# Side-chain substitutions in a minibinder against a winged helix protein

The target was a winged helix DNA-binding protein from Hyphomicrobiales.

Target sequence: MKASRAILRADDEAEPADAAAASHASPVTARAGMDRSARIRAMLREHTMRSRLFRGSGLVDPGWNMLLDLMLAHLEGRQLYLSSLCVAAGQPITNGKRRVAQLIADGLVQRETDRADRRRVLVSLTQSGLERLSTYLDQIDRDDTGRRQA

Starting binder sequence: SDEAIRRAAEMFGMTPDEIREVYRRIESGEPVDYAGELGLSEDDLAYLRSRGIDANETLERQFREAFRRLRQ

Backbone model:
């Protein structure tokens, strides 16, 4: 219902960047994490709009969307199920599972059977995935800071 | 066709009979509980809502697109 209208508010960019270490749990980092969550949500909305408008054209990588969702979940202290991740990436479940398997093979994502419900699979970023995504987001932050100081 | 049904069943991780029922309902305009068909939990739905995603709307779009492509 109203969820589709909210999706179309995106106006941000999503360019990858280089390496730096991720950190946790400082008060400054907590505020940046909330801003970072909002940035990721905007990137995800933009990704969804491109997927709807250009479906079948190959202009969108569902793997990128999956990494962003996993980072968002990490920042917000949520666990994600494989099924949720696939639906959020706009992929039929089997296609989404294949893409996740590729991300696992690349060392960016890990999976674990949910101890509370063993029929279900939890997915998360590996340490490498966290570091790479944090590096990307840190570079975006540096670019914004440099632009403001210039 | 039977081949299209089998390919969709593989694509969505469902049985051919489940795919046939989804197809029938889409063609007749009857509602489908896509989230229920795929076994999405309340936790799944809560996360998707937090992203502004209506699970059934998203899944319906996927099924309709898959059926269109498989017939071509």
């Amino acid at each position: 219902m109203k969820a589709s209208r909210a999706i179309l508010r995106a106006d941000d960019e999503a360019e990858p960047a280089d390496a730096a270490a991720a950190s946790h749990a400082s008060p400054v980092t907590a505020r940046a994490g909330m801003d970072r969550s909002a940035r990721i949500r905007a990137m995800l909305r933009e990704h969804t709009m491109r997927s709807r408008l250009f479906r079948g054209s190959g202009l969108v990588d569902p793997g990128w969307n999956m990494l962003l969702d996993l980072m968002l979940a990490h920042l917000e202290g949520r666990q994600l199920y494989l099924s949720s991740l696939c639906v959020a990436a706009g992929q039929p479940i089997t296609n989404g599972k294949r893409r996740v398997a590729q991300l696992i093979a690349d060392g960016l994502v890990q999976r674990e059977t949910d101890r509370a419900d063993r029929r279900r699979v939890l997915v998360s970023l590996t340490q490498s995935g966290l570091e790479r995504l944090s590096t990307y987001l840190d570079q975006i932050d540096r670019d914004d800071t440099g632009r403001r100081q210039a | 066709s039977d081949e299209a049904i089998r390919r969709a069943a593989e694509m969505f991780g469902m049985t051919p009979d489940e795919i046939r029922e989804v197809y029938r309902r889409i063609e007749s305009g009857e509602p489908v509980d896509y989230a229920g068909e795929l076994g999405l939990s309340e936790d799944d739905l809560a996360y998707l809502r937090s992203r502004g995603i209506d699970a059934n709307e998203t899944l319906e779009r996927q099924f309709r697109e898959a059926f269109r492509r498989l017939r071509q």

All structures and effects on binding described here were computed, not measured, and reflect how a predictive model judged each interface.

## Trial 1

The starting binder received p.Gly13Glu/p.Ser41Leu/p.Thr58Val. Its loop residue Gly13 had no lasting target contact, while Ser41, in another loop, grazed target Arg120 and Thr58, in helix 5, grazed target Val87.

Predicted affinity rose, and this design became the template, the best design so far and the basis for further substitutions. Glu13 lay against target Ile93 and Lys97, forming a salt bridge with the lysine. Leu41 settled against Arg120, and Val58 against Val87. Charge pairing and closer nonpolar contact probably helped, though their shares could not be separated.

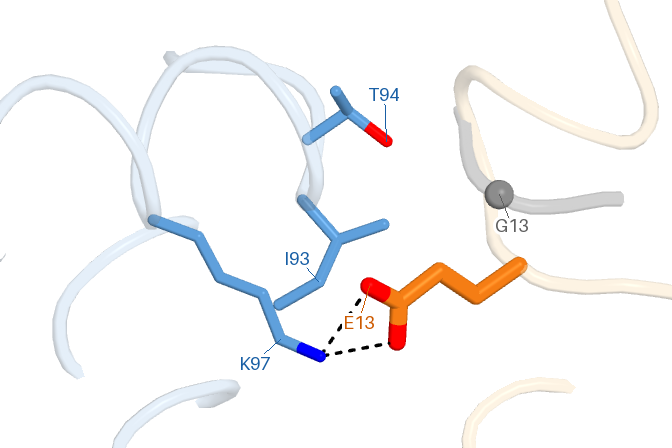
The p.Gly13Glu site with target Ile93, Thr94 and Lys97, showing the old residue in gray, the new in orange and the target's in blue. Each close-up shows one of several predicted models, with close polar atoms joined by dashes; the description keeps to bonds found in a majority of the models.

## Trial 2

In p.Phe12Gln/p.Leu38Val, the outgoing Phe12 of binder helix 1 rested on target Pro92, whereas Leu38 of helix 3 had no regular target partner.

The variant ranked better and replaced the template. Gln12 still met Pro92, and Val38 stayed out of contact. The gains lay elsewhere: binder Met11 added a backbone hydrogen bond with target Ile93 and contact with Asn95, and binder Leu40 reached target Val87. The substitutions may have helped indirectly, by letting neighboring residues seat more closely.

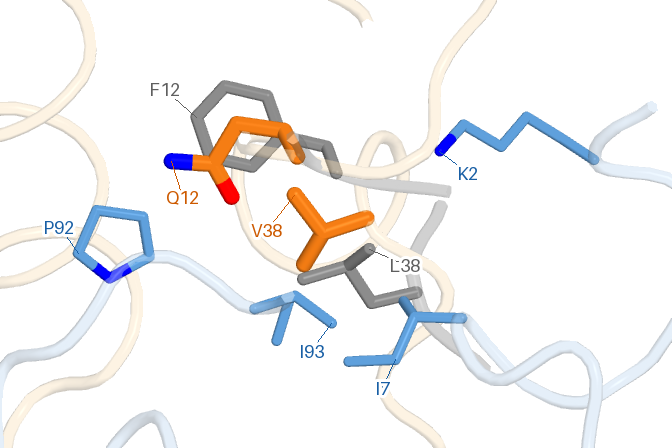
The p.Phe12Gln/p.Leu38Val sites with target Lys2, Ile7, Pro92 and Ile93.

## Trial 3

The pair p.Glu13Arg/p.Leu41Val altered two binder loop residues. Glu13 had engaged target Ile93 and Lys97, and Leu41 had leaned on target Arg120.

Predicted affinity fell. Arg13 kept the Ile93 contact but put a positive charge beside Lys97. The shorter Val41 scarcely reached Arg120, and binder Asp43 lost its salt bridge to that arginine. Repulsion, poorer packing or both could explain the decline.

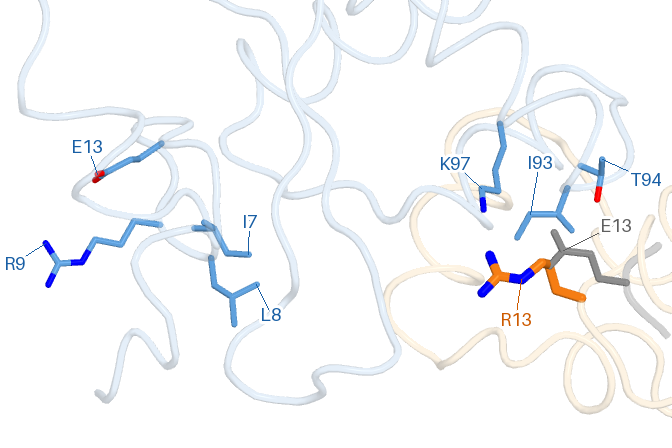
The p.Glu13Arg site with target residues including Ile93, Thr94 and Lys97.

## Trial 4

Next came p.Met14Thr/p.Asp43Gln/p.Ser50Glu. Binder Met14, in a loop, had no persistent target contact. In helix 4, Asp43 touched target Tyr81 and paired with Arg120, while Ser50 hydrogen-bonded through its backbone to target Arg41.

This design ranked far worse. Thr14 found no partner, and Gln43 hydrogen-bonded to Tyr81 but gave up the salt bridge. Glu50 lost the Arg41 bond and paired with target Arg78, close to the like-charged target Glu76. Binder Asp44 also lost its hydrogen bond to target Ser83. The new polar contacts apparently did not compensate for those disrupted along helix 4.

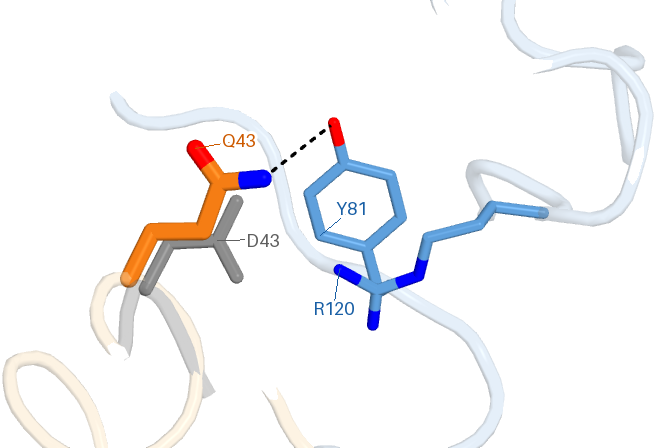
The p.Asp43Gln site with target Tyr81 and Arg120.

## Trial 5

The substitutions p.Val38Ala/p.Glu65Lys involved binder Val38, in helix 3 and without a lasting target contact, and Glu65, in helix 5 and just within reach of target Arg55.

The result ranked worse than the template. Neither new residue engaged the target, yet the binder shifted, separating its Met11 from target Asn95 and its Gln12 from target Pro92. Altered packing within the binder or the charge reversal near Arg55 might have been responsible.

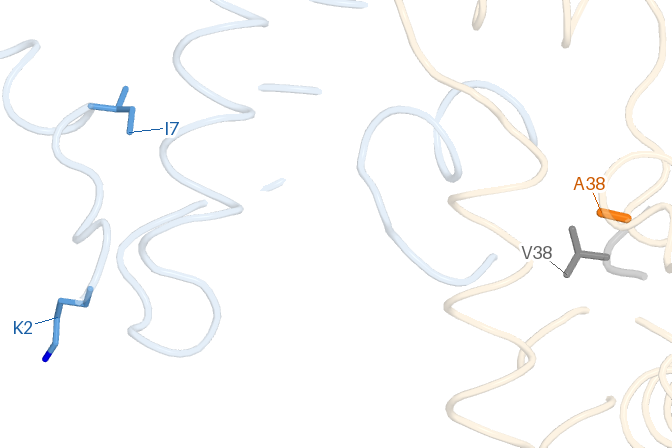
The p.Val38Ala site with target Lys2 and Ile7.

## Trial 6

With p.Glu13Ile/p.Leu41Arg, the binder exchanged the loop glutamate that met target Ile93 and Lys97 and the loop leucine that met target Arg120.

Predicted affinity dropped. Ile13 touched both of the glutamate's partners but could form no salt bridge. Arg41 of the binder kept the Arg120 contact and paired with target Asp117, while bringing its charge close to target Arg119 and Arg120. The new ion pair probably could not offset that repulsion and the lost pairing with Lys97.

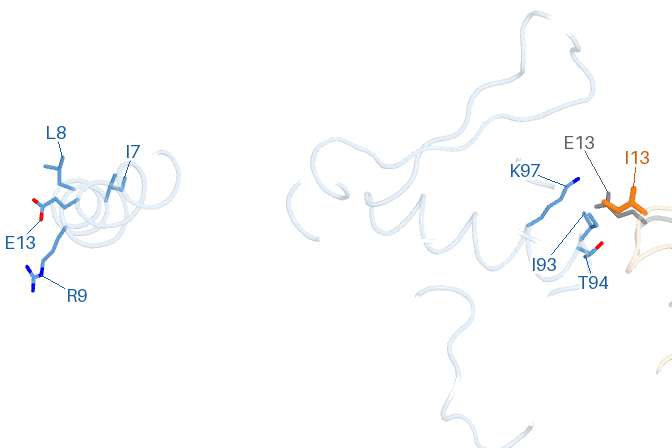
The p.Glu13Ile site with target residues including Ile93, Thr94 and Lys97.

## Trial 7

Two binder side chains were shortened in p.Ile53Val/p.Gln62Asn. Loop residue Ile53 had rested on target Ala88. Gln62, in helix 5, had touched target Pro92 and hydrogen-bonded to the backbone of Gly90.

The variant ranked worse. Val53 only brushed target Val87 and Ala88, and Asn62 kept Pro92 but lost the hydrogen bond. Contacts appeared elsewhere, including a hydrogen bond from binder Arg51 to the Ala88 backbone, but these seemingly did not make up for the reduced reach.

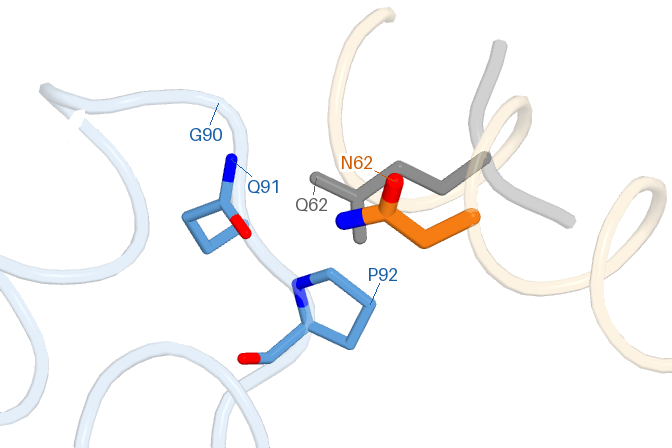
The p.Gln62Asn site with target Gly90, Gln91 and Pro92.

## Trial 8

This trial combined p.Met11Glu/p.Glu13Gly. Met11, in binder helix 1, lay against target Pro92 and Asn95 and made backbone-to-backbone hydrogen bonds with Ile93 and Thr94. Binder Glu13 contacted target Ile93 and Lys97.

Predicted affinity fell. Glu11 preserved the backbone bonds but not the side-chain packing, and Gly13 merely skimmed Thr94, leaving Lys97 without its binder partner. This suggested that side chains contributed here beyond what backbone pairing supplied.

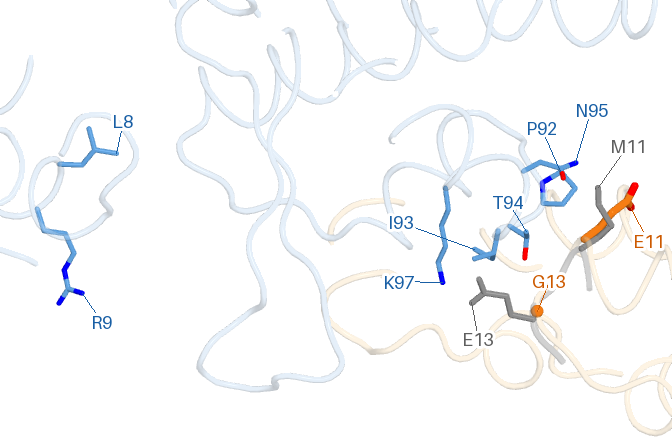
The p.Met11Glu/p.Glu13Gly sites with target residues including Pro92, Ile93, Thr94, Asn95 and Lys97.

## Trial 9

In p.Tyr47Gln/p.Glu65Asp, the original Tyr47 of binder helix 4 lay against target Asp69, Arg78 and Leu80 and hydrogen-bonded to both the side chain and backbone of Asp69. Binder Glu65, in helix 5, grazed target Arg55.

The design ranked far worse. Gln47 kept Leu80 but bonded instead to target Ser84 and the Gln79 backbone, while Asp65 made no lasting contact. The binder moved, and its Asp43 lost the salt bridge to target Arg120. Removal of the tyrosine was the likelier cause, although the earlier substitution of Glu65 had also accompanied a shift.

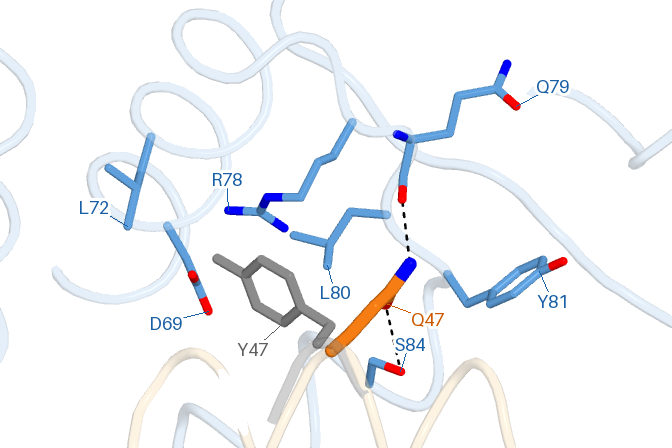
The p.Tyr47Gln site with target residues including Asp69, Arg78, Gln79, Leu80 and Ser84.

## Trial 10

The pair p.Gly36Ala/p.Leu70Tyr changed binder Gly36 in helix 3 and Leu70 in helix 5, neither of which had a regular target partner.

Predicted affinity rose, and both substitutions entered the template. The new residues also stayed out of contact, so the interface offered no explanation. Alanine favors a helix more than glycine does and may have steadied the fold, but its effect was not isolated.

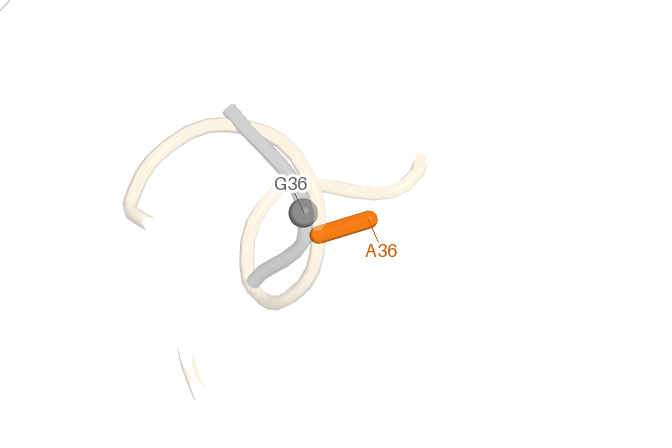
The p.Gly36Ala site, with no target residue near enough to be drawn.

## Trial 11

Both charges were conserved in p.Glu13Asp/p.Arg51Lys. Binder Glu13 had met target Ile93 and Lys97 from its loop. Arg51, in helix 4, had lain against target Leu44 and Asp69, forming a salt bridge with the aspartate.

Predicted affinity fell steeply. The salt bridges survived, but Asp13 no longer packed against Lys97, nor Lys51 against Leu44. Binder Leu40 also lost target Val87, Asp43 lost target Tyr81, and Asp44 lost its bond to target Ser83. Side-chain length and shape appeared to matter as well as charge.

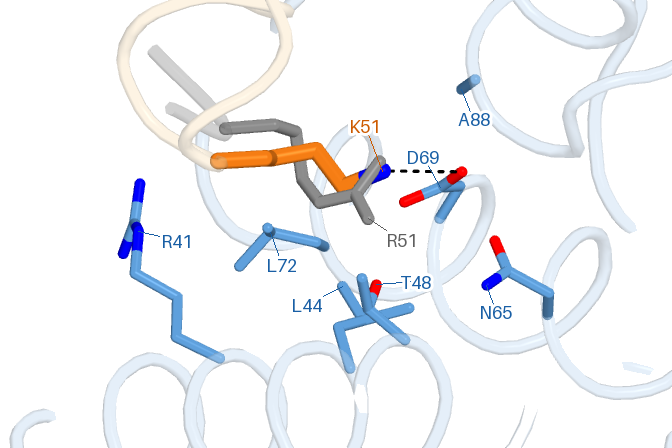
The p.Arg51Lys site with target residues including Leu44, Asn65 and Asp69.

## Trial 12

Adjacent residues of binder helix 4 were replaced in p.Ala46Glu/p.Tyr47Met. Ala46 had brushed target Arg78, and Tyr47 had hydrogen-bonded to target Asp69 while lying against it, Arg78 and Leu80.

This variant ranked far below the template. Glu46 found no stable partner, and Met47 touched target Leu80 and Ser84 but lost Asp69 and Arg78. Together with the glutamine variant, this suggested that the site favored tyrosine's combination of ring and hydroxyl, though neither replacement was tried alone.

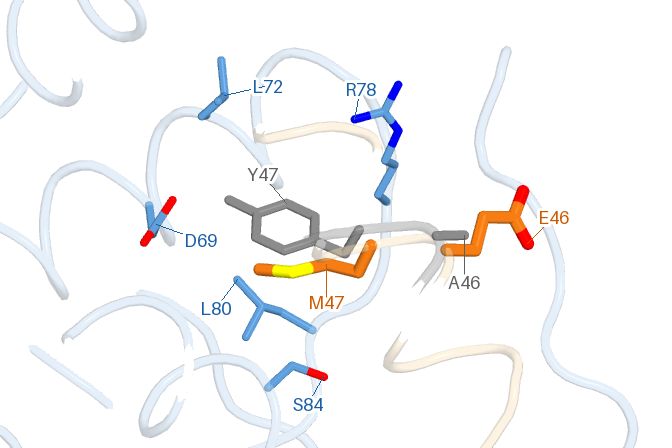
The p.Ala46Glu/p.Tyr47Met sites with target Asp69, Leu72, Arg78, Leu80 and Ser84.

## Trial 13

The substitutions p.Asp2Glu/p.Glu13Asp concerned binder Asp2, in helix 1 and without a target partner, and again the loop glutamate beside target Ile93 and Lys97.

The design ranked worse. Glu2 remained out of contact, while Asp13 kept the salt bridge but packed against neither target residue. Glutamate's extra methylene therefore seemed useful. The milder decline than in trial 11 also hinted that p.Arg51Lys had carried a cost of its own.

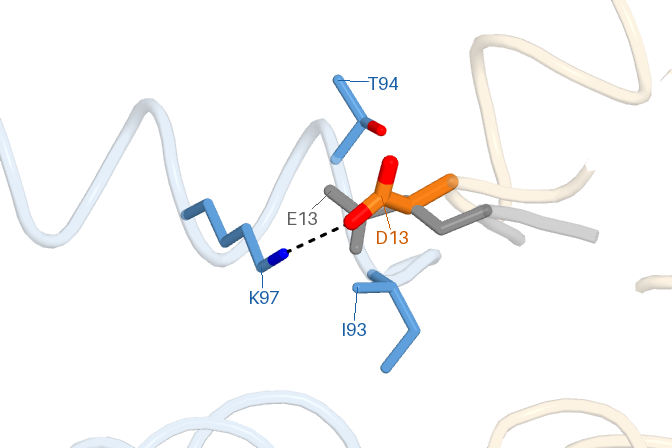
The p.Glu13Asp site with target Ile93, Thr94 and Lys97.

## Trial 14

The set p.Asp43Trp/p.Asp44Arg/p.Leu59Trp changed binder helices 4 and 5. Both aspartates had formed salt bridges with target Arg120, with Asp43 also touching target Tyr81 and Asp44 hydrogen-bonding to target Ser83 and Ser84. Leu59 had only grazed target Val87.

It ranked far worse, and the binder could not be placed reliably enough to assign contacts. Replacing the acids beside Arg120 with a bulky ring and a positive charge was a plausible cause, although Trp59 may have contributed.

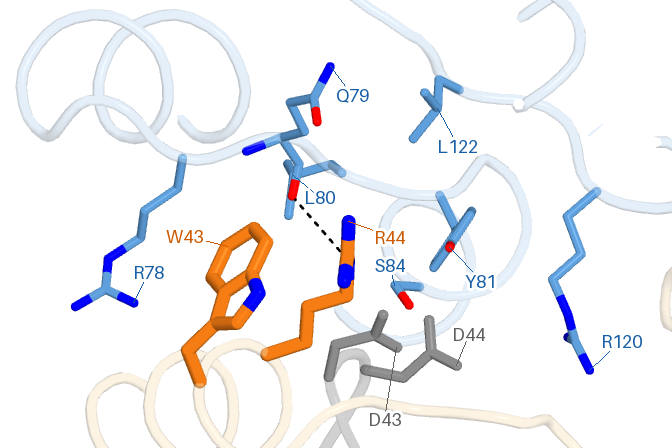
The p.Asp43Trp/p.Asp44Arg sites with target residues including Tyr81, Ser84 and Arg120.

## Trial 15

In p.Leu40Gln/p.Ser50Glu, the binder's loop residue Leu40 had rested on target Ser83 and Val87, and Ser50 of helix 4 had bonded through its backbone to target Arg41.

Predicted affinity declined. Polar Gln40 made only glancing contact with target Ser83, Ser84 and Val87. Glu50 again traded the Arg41 bond for a salt bridge to target Arg78 near the acidic Glu76. Either this exchange or the weaker nonpolar contact could have been responsible.

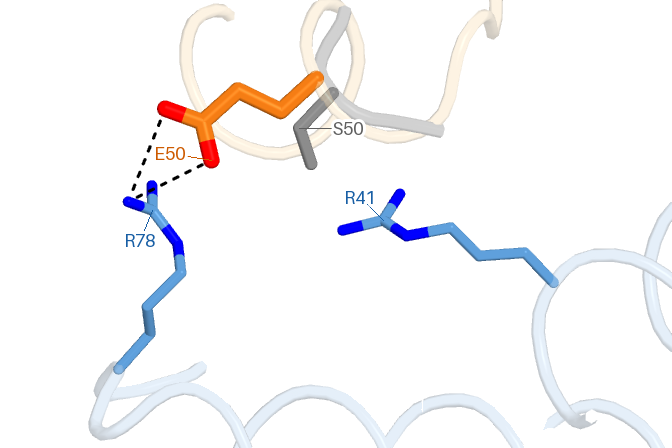
The p.Ser50Glu site with target Arg41 and Arg78.

## Trial 16

The pair p.Glu10Asn/p.Leu41Met replaced Glu10 of binder helix 1, whose backbone hydrogen-bonded to target Thr94, and the loop leucine against target Arg120.

Predicted affinity was essentially unchanged, and the template was kept. Asn10 retained the backbone bond and Met41 the Arg120 contact, although binder Tyr47 lost its bond to the target Asp69 backbone. The substitutions were probably tolerated because one contact used the main chain and the other again had a sizable nonpolar side chain.

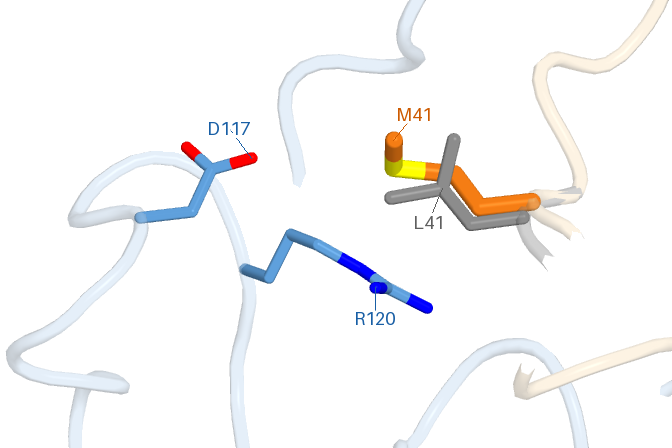
The p.Leu41Met site with target Asp117 and Arg120.

## What the predictions favored

The best design came from trial 10 and carried p.Phe12Gln/p.Gly13Glu/p.Gly36Ala/p.Leu38Val/p.Ser41Leu/p.Thr58Val/p.Leu70Tyr. It ranked far better than the starting binder, with a confidently predicted interface.

Final binder sequence: SDEAIRRAAEMQEMTPDEIREVYRRIESGEPVDYAAEVGLLEDDLAYLRSRGIDANEVLERQFREAFRRYRQ

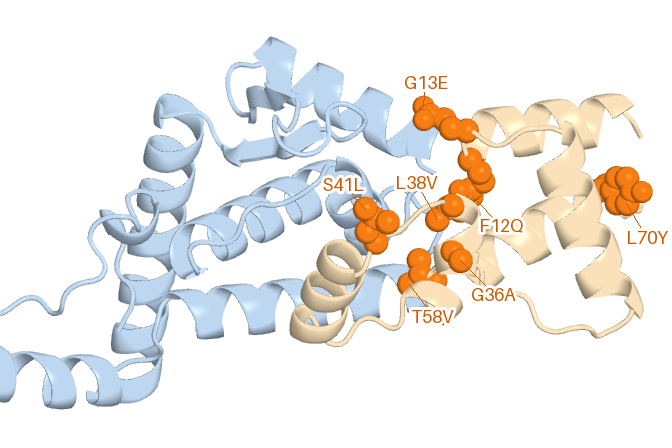
The final complex, with the target pale blue, the binder pale orange and side chains that differ from the start as orange spheres.

Because substitutions were always combined, preferences at single positions remained inferences. The predictions favored a binder centered on helix 4, with Tyr47 and Arg51 packing and bonding around target Asp69, and acidic residues at 43 and 44 facing target Arg120, Asp44 also bonding to Ser83 and Ser84. Nonpolar binder residues Leu40, Leu48, Ile53 and Val58 covered target Val87 and Ala88, while leucine or methionine at 41 suited Arg120.

Along target Gly90 to Lys97, the predictions favored backbone hydrogen bonds from binder positions 10 and 11, methionine at 11 for packing, and the reach of glutamine at 62. At binder position 13, glutamate supplied both the charge for Lys97 and the length to pack against it and Ile93.

The designs that ranked worse pointed to what to avoid: positive charge facing target Lys97 or Arg120, shorter side chains at binder positions 13, 41, 53 and 62, a polar residue at 40, glutamate at 50, and loss of Tyr47, Arg51 or the aspartates at 43 and 44. A new salt bridge alone did not ensure higher predicted affinity, particularly when it came with a like-charged neighbor.